Engineer: The target is a gammaproteobacterial antibiotic biosynthesis monooxygenase: MIAVIFEARAMPDQQGRYLALAAELKAQLSQIAGFIEIERFQSLSTEGKVLSLSWWESEEAVRAWKCHPQHLAAQREGRATIFSHYRIRVAQLLREYSSDSRKCSHV

The starting antibody Fv is: VH: EVQLQQSGPELVKPGASVKISCKASGYDITFHLMNWMKQSPEKSLEWIGEINPYNGLTTDNQKFKAKATLTVDKSSSTAYMQLKSLTSEDSAVYYCARGIFDYWGQGTSVTVSS VL: DIVLTQSPASLAVSLGQRATISCRASESVLDGDTNWLQWYQQKPGQPPKVLIYAGDHLASGVPARFSGSGSGTDFSLNIHPVEEDDIAMYFCQQAYDYPLTFGGGTKLEIK

Predicted starting complex, target first:
């Protein structure tokens, strides 16, 4: 299982554009074979900094999305005008633990 | 289906201006940048510039900044390029193409006759 | 500006053989894992048609006999086997940085 960790800060006047593109892409993302889930977080320590965390079955699934024409178009705009800073980390999941294994349904 | 429909051929005199349209259908124009290219018969393609239909902001190739003005009308889903102070060197086929260049208009021939 | 140099300018290939077109960028067009380089086919009287995204990703509806390879500054378009329908101009293009630029083109003919 592969994590893609996208950290970014939008230019001050580009946050609305970022959110609009992200919303449009989310509908298409659910159609990509090997996509598991995505969530966005806002940094508590750095104003305007967001993190997008997505989970994938394989690196091939990640590559299929990265090379998707609509995602490439959004990436080009992001690199050019939306983001003042971005960083992407691709990581392999080694171990997973959750409260779900504790059967928290006793309520 | 995605389609970019450009305005028809232009035959004009030196010093005139033309305004080429590119009407988008089959998608929301505001989700893709719109690019403009020039192709002369014996030259490769040249990128003129790009407009973001969401906010109207442009990025221009400096070579064409004095020649071309890019605009968009979101309500009609139409992008425009105005070419001014035309000379014989501006005679070419002009294309619009969206986003990552996955769809192109059919081209607009501009002929500047002396 | 990033200059894209295509070679050869003209190429004649027998039907069923391999055609190879080179594109060299004056500076790297790689950002992370993405090569910002596309390949286009243009037939007379038509707009360009994208063949390859991101250096090696085949566009939808394009025959598998087209392929792209390379990274950074050196890229190739391969056509194997060459068919009569492949007679066209071929261009590379970078979308890494402004201004966006195109290669000079390669004319493919059948000999």
């Amino acid at each position: 299982m592969i994590a893609v960790i996208f950290e970014a800060r939008a230019m001050p006047d580009q946050q609305g554009r970022y959110l609009a593109l992200a919303a449009e892409l989310k509908a298409q993302l659910s159609q990509i074979a090997g996509f598991i889930e995505i969530e966005r977080f806002q940094s508590l320590s750095t104003e305007g900094k967001v993190l997008s965390l997505s989970w994938w079955e394989s690196e091939e699934a990640v590559r299929a999305w990265k090379c998707h024409p609509q995602h490439l178009a959004a990436q080009r705009e992001g690199r050019a005008t939306i983001f003042s800073h971005y960083r992407i980390r691709v990581a392999q999941l080694l171990r997973e633990y959750s409260s779900d294994s504790r059967k928290c349904s006793h309520v | 289906e995605v389609q970019l429909q450009q305005s028809g051929p232009e035959l004009v005199k030196p010093g005139a201006s033309v305004k080429i349209s590119c009407k988008a259908s089959g998608y929301d124009i505001t989700f893709h940048l719109m690019n403009w290219m020039k192709q002369s018969p014996e030259k490769s393609l040249e990128w003129i510039g790009e407009i973001n239909p969401y906010n109207g902001l442009t990025t221009d190739n400096q070579k064409f900044k004095a020649k071309a003005t890019l605009t968009v009308d979101k309500s009609s889903s139409t992008a425009y390029m105005q070419l001014k102070s035309l000379t014989s060197e501006d005679s070419a086929v002009y294309y619009c193409a969206r986003g990552i260049f996955d769809y192109w208009g059919q081209g607009t021939s501009v002929t500047v006759s002396s | 500006d990033i200059v894209l140099t295509q070679s050869p300018a003209s190429l004649a290939v027998s039907l069923g053989q391999r055609a190879t077109i080179s594109c060299r960028a004056s500076e790297s067009v790689l950002d992370g894992d993405t090569n910002w380089l596309q390949w286009y086919q243009q037939k007379p009287g038509q707009p360009p048609k994208v063949l390859i995204y991101a250096g090696d990703h085949l566009a939808s509806g394009v025959p598998a006999r087209f392929s792209g390879s390379g990274s950074g500054t050196d890229f190739s378009l391969n056509i194997h086997p060459v068919e009569e329908d492949d007679i066209a101009m071929y261009f590379c293009q970078q979308a890494y940085d402004y201004p966006l630029t195109f290669g000079g083109g390669t004319k493919l003919e059948i000999k």

Where do they meet?

Analyst: Mainly along the target's helices, around R17 to E24 and R63 to A80. Acidic antibody side chains pair with R63, K66, R76 and R79. I number each chain sequentially and mark antibody residues VH or VL; unmarked residues are the target's. All structures and outcomes here are computed, with no affinity measured.

Engineer: What does VH F31V do?

Analyst: The design is more likely to bind, by the model, and becomes the working design. In CDR-H1, phenylalanine lies against A20 and E24. Valine keeps E24 and adds a backbone hydrogen bond to R17, while VH Y54 takes over A20. The smaller side chain probably lets the loop settle closer.

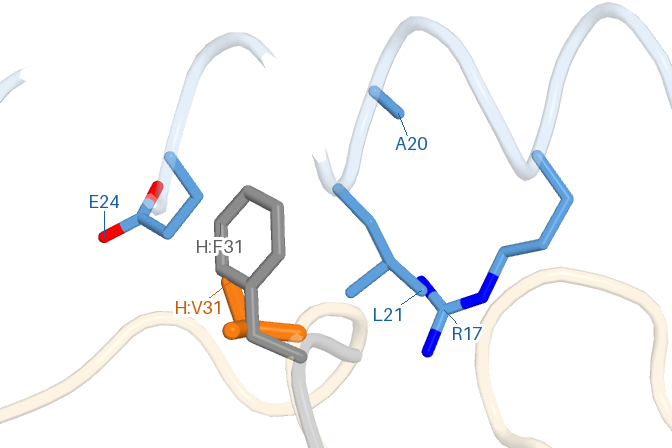
VH F31V beside R17, A20, L21 and E24, with the old side chain gray, the new one orange and target residues blue. The close-ups each come from a single predicted structure, whose polar contacts are dashed; the text goes by what most predictions agree on, which may be fewer bonds.

Engineer: And VH V31P + N55G?

Analyst: The model makes that far less likely to bind. Proline still touches E24 but loses the R17 hydrogen bond, perhaps because its ring constrains the backbone. Glycine gives up only a faint contact with Q14.

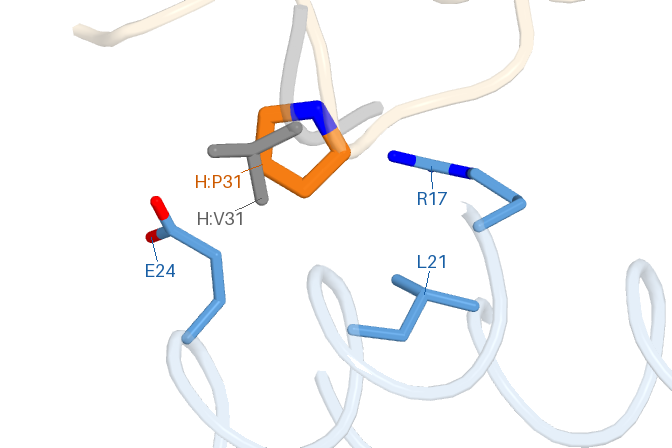
VH V31P near R17, L21 and E24.

Engineer: How about VH L33K + R98Q?

Analyst: Binding is predicted to be much less likely. Lysine rests against E77 as leucine does, without forming a salt bridge. Glutamine drops a marginal Q70 contact, and neighboring VH G99 loses its backbone hydrogen bond to R76. Either replacement could be unsettling the loops.

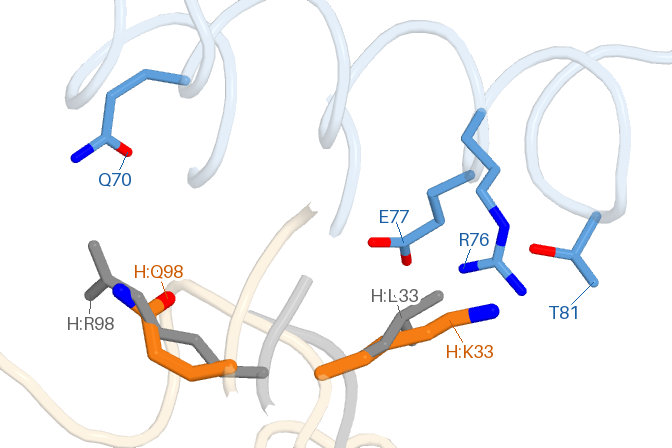
VH L33K + R98Q with Q70, R76, E77 and T81.

Engineer: What about VH H32Y + VL Y53M?

Analyst: This one is more likely to bind, by the model, and is the new working design. Histidine only grazes R17, Q70 and A73, whereas tyrosine sits against the last two, and VH V31 now reaches Q70. Methionine keeps the old ring's contacts with P69 and L72. Fuller packing may explain the gain, though neither replacement is tested alone.

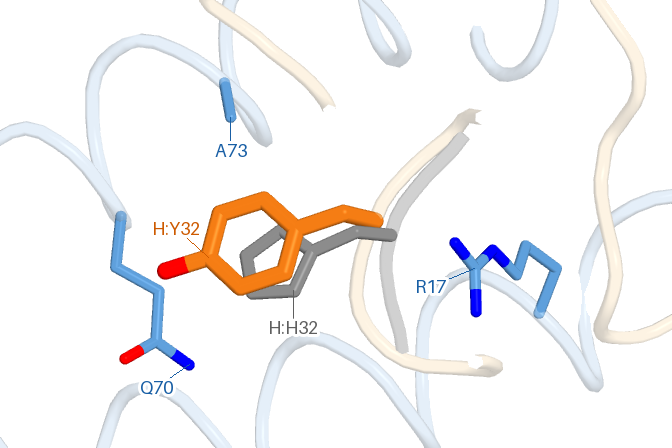
VH H32Y beside R17, Q70 and A73.

Engineer: Next is VH I100M + VL D33Y + VL H57Y.

Analyst: The model rates it more likely to bind, so all three carry forward. In CDR-H3, methionine keeps L72 and A73 and trades P69 for R76, while VH D102 picks up P69. VL Y33 gives up the K66 salt bridge but retains the backbone hydrogen bond and packing there, adding I88. VL Y57 extends from C67 to R63 and A64. Broader coverage seems to outweigh the lost charge pair and a lost hydrogen bond from VL D31 to Y86.

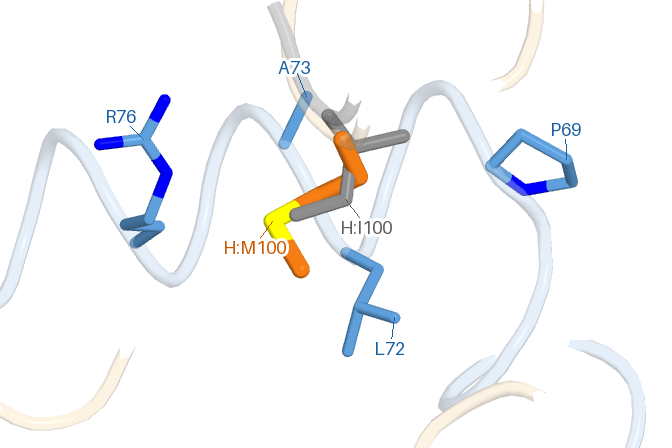
VH I100M among P69, L72, A73 and R76.

Engineer: What happens with VH Y32H + VH L33S + VL Y57V?

Analyst: It is far less likely to bind, by the model. Histidine loses A73, valine retains only C67, and serine swaps E77 packing for a hydrogen bond to R76. VH V31 also loses its bond to R17. All three side chains shrink, probably leaving the interface underfilled.

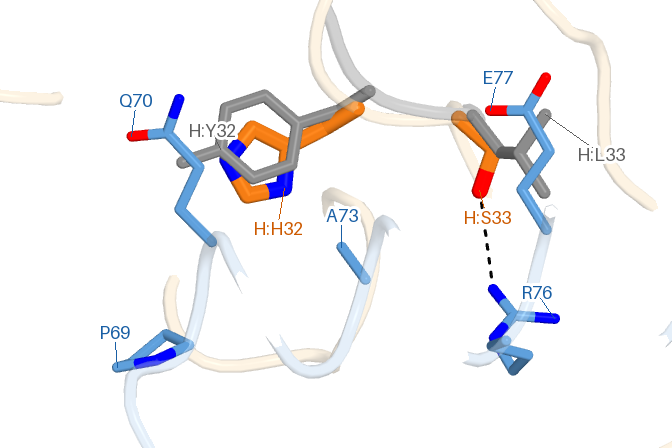
VH Y32H + L33S near P69, Q70, A73, R76 and E77.

Engineer: And VH N35R + E50Q?

Analyst: Predicted binding becomes far less likely, and the model cannot place the antibody reliably, so the new contacts are unknown. In the working design, VH E50 forms a salt bridge with R76, which VH N35 just brushes. Removing that acid while adding a positive charge nearby plausibly repels R76.

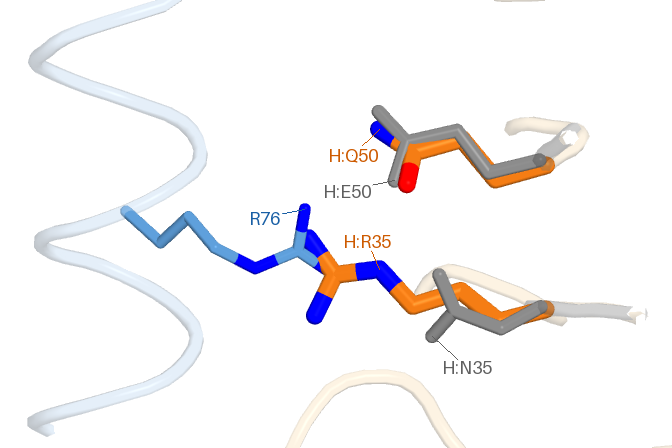
VH N35R + E50Q near R76, with the variant laid onto the earlier design's pose.

Engineer: What does VH Y54R + VL Y96P give?

Analyst: A design much less likely to bind, by the model. VH Y54 covers R17 and A20; arginine gains a salt bridge to E77 but loses A20 and brings like charge close to R17. VH T30 loses its R17 hydrogen bond too. In CDR-L3, proline still touches R79 but lacks the backbone hydrogen bond. The new bridge apparently cannot repay these losses.

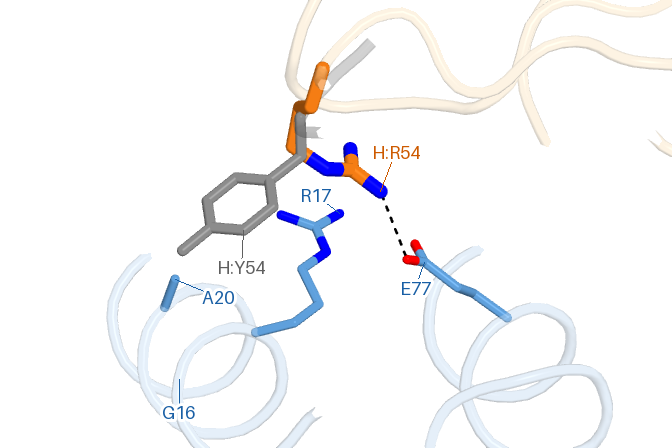
VH Y54R with G16, R17, A20 and E77.

Engineer: How does VL D31Q + Y33F fare?

Analyst: By the model, it is less likely to bind. Glutamine replaces the R79 salt bridge with hydrogen bonds to R79 and Y86. Phenylalanine loses I88 and the backbone bond to K66, which it hardly reaches. The missing charge or the missing hydroxyl could be responsible.

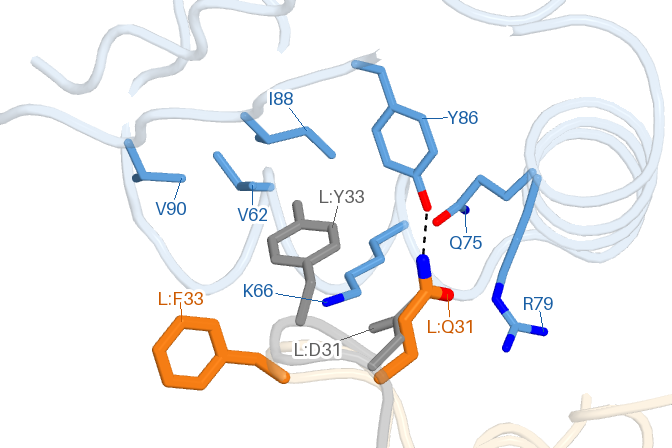
VL D31Q + Y33F amid V62, K66, Q75, R79, Y86, I88 and V90.

Engineer: And VH M100I + VL Y33D + VL Y57F?

Analyst: The prediction is that binding is less likely. Isoleucine keeps methionine's contacts and adds P69. Aspartate restores the K66 salt bridge but loses I88, and phenylalanine holds only C67, losing R63 and A64. That suggests the tyrosines' reach matters, though the effects cannot be separated.

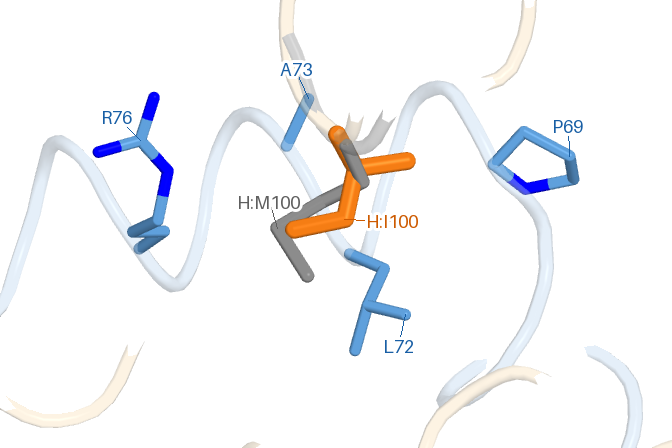
VH M100I against P69, L72, A73 and R76.

Engineer: What about VL D56F alone?

Analyst: That leaves it less likely to bind, by the model. The CDR-L2 aspartate pairs with R63, while phenylalanine finds no lasting partner. VL Y33 also loses its packing against K66 and I88, so the salt bridge may help position the light chain.

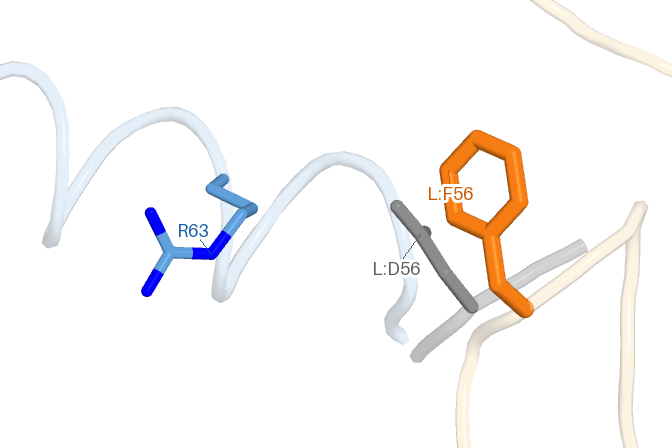
VL D56F near R63.

Engineer: VH N55S?

Analyst: The design is about as likely to bind, by the model, and the working design stays. Asparagine only skims Q14 and serine makes no consistent contact, so little seems at stake.

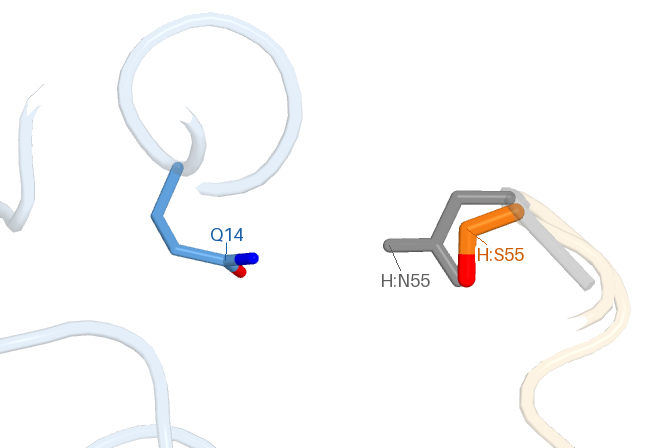
VH N55S near Q14.

Engineer: What comes of VL Y57R?

Analyst: The model finds it less likely to bind. Arginine keeps C67 but loses R63 and A64, and the neighboring VL D56 salt bridge to R63 disappears. A positive side chain probably suits this spot poorly, and like valine and phenylalanine it covers less than tyrosine.

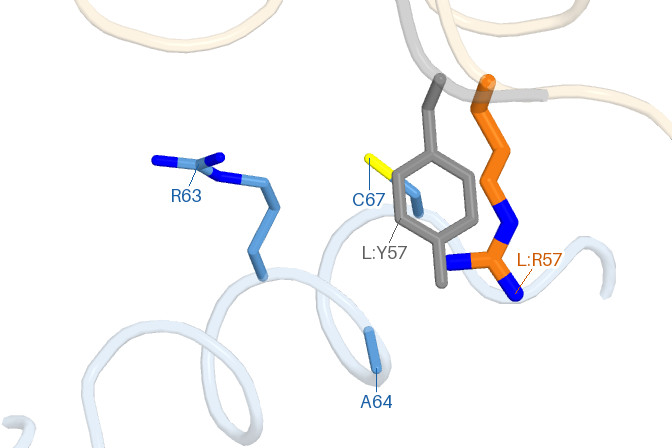
VL Y57R beside R63, A64 and C67.

Engineer: And VL D97Q?

Analyst: The predicted likelihood of binding is essentially unchanged, so it is not kept. This aspartate makes only glancing contact with R79, and glutamine makes none that persists. Its charge appears dispensable.

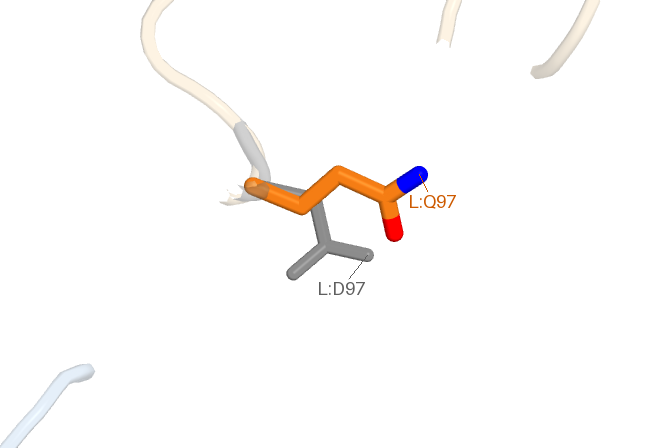
VL D97Q, with no target residue close enough to draw.

Engineer: What does VH G99V do?

Analyst: It makes the design less likely to bind, by the model. Valine gains packing against A73 but loses glycine's backbone hydrogen bond to R76, and VL Y98 comes off A80. A branched side chain probably prevents the close approach that glycine allows.

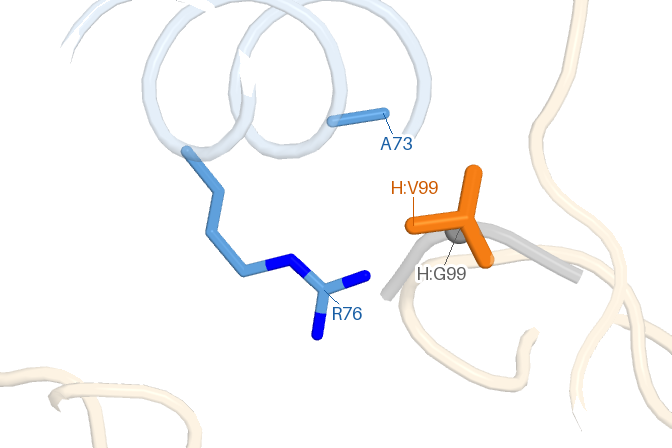
VH G99V near A73 and R76.

Engineer: And VH V31Y + VL Y33T + VL A95S?

Analyst: Binding is far less likely, by the model. VH Y31 keeps E24 but loses Q70 and the R17 hydrogen bond, and VH Y54 leaves A20, echoing the starting phenylalanine. Threonine hydrogen-bonds to K66 but no longer lies against it or I88. Serine, like alanine, scarcely reaches R76 and R79. I suspect the first two replacements.

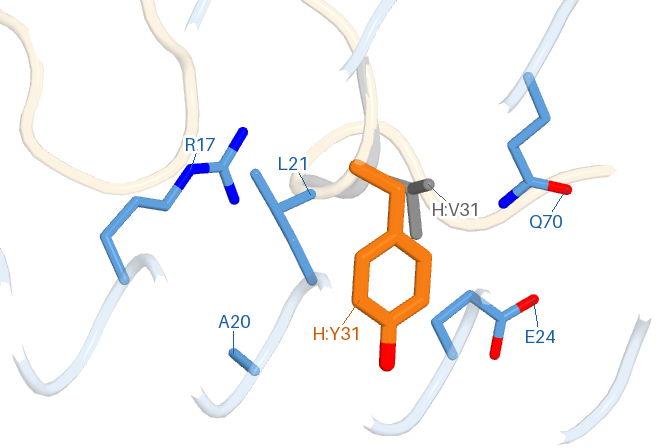
VH V31Y with R17, A20, L21, E24 and Q70.

Engineer: Which design is best overall?

Analyst: The one carrying VH F31V + H32Y + I100M and VL D33Y + Y53M + H57Y. By the model, it is far more likely to bind than the start, and its interface is confidently predicted.

Its sequence is: VH: EVQLQQSGPELVKPGASVKISCKASGYDITVYLMNWMKQSPEKSLEWIGEINPYNGLTTDNQKFKAKATLTVDKSSSTAYMQLKSLTSEDSAVYYCARGMFDYWGQGTSVTVSS VL: DIVLTQSPASLAVSLGQRATISCRASESVLDGYTNWLQWYQQKPGQPPKVLIMAGDYLASGVPARFSGSGSGTDFSLNIHPVEEDDIAMYFCQQAYDYPLTFGGGTKLEIK

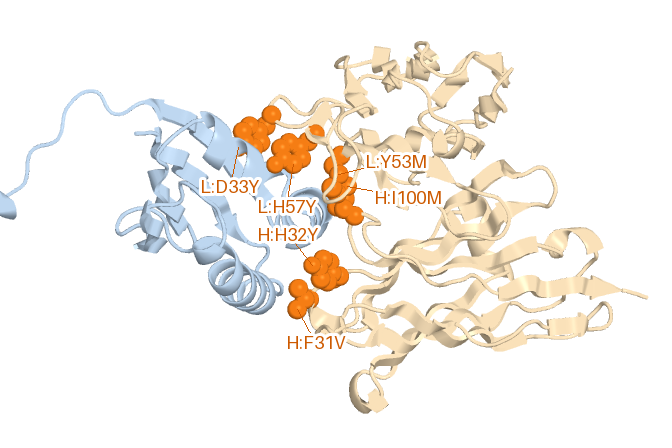
The final complex, with the target pale blue, the binder pale orange and side chains that differ from the start as orange spheres.

Engineer: So what does this target want from a binder?

Analyst: The predictions favor acids facing its arginines: VL D56 at R63 and, on evidence from paired replacements, VH E50 at R76 and VL D31 at R79. They favor compact valine at VH 31 and glycine at VH 99, which permit backbone hydrogen bonds to R17 and R76.

Around those, the preferred design uses tyrosines for coverage: VH Y32 on Q70 and A73, VH Y54 on R17 and A20, VL Y33 on K66 and I88, and VL Y57 on R63, A64 and C67. Nonpolar VH L33, VH M100, VL M53 and the never-varied VL W36 line the stretch from P69 to R79, where VL Y96 adds a backbone bond. VH 55 and VL 97 tolerate the mild changes tried.

The predictions argue against positive charge near R17, R63 or R76, rings at VH 31, proline where the backbone hydrogen-bonds, and trading broad packing for a single polar contact.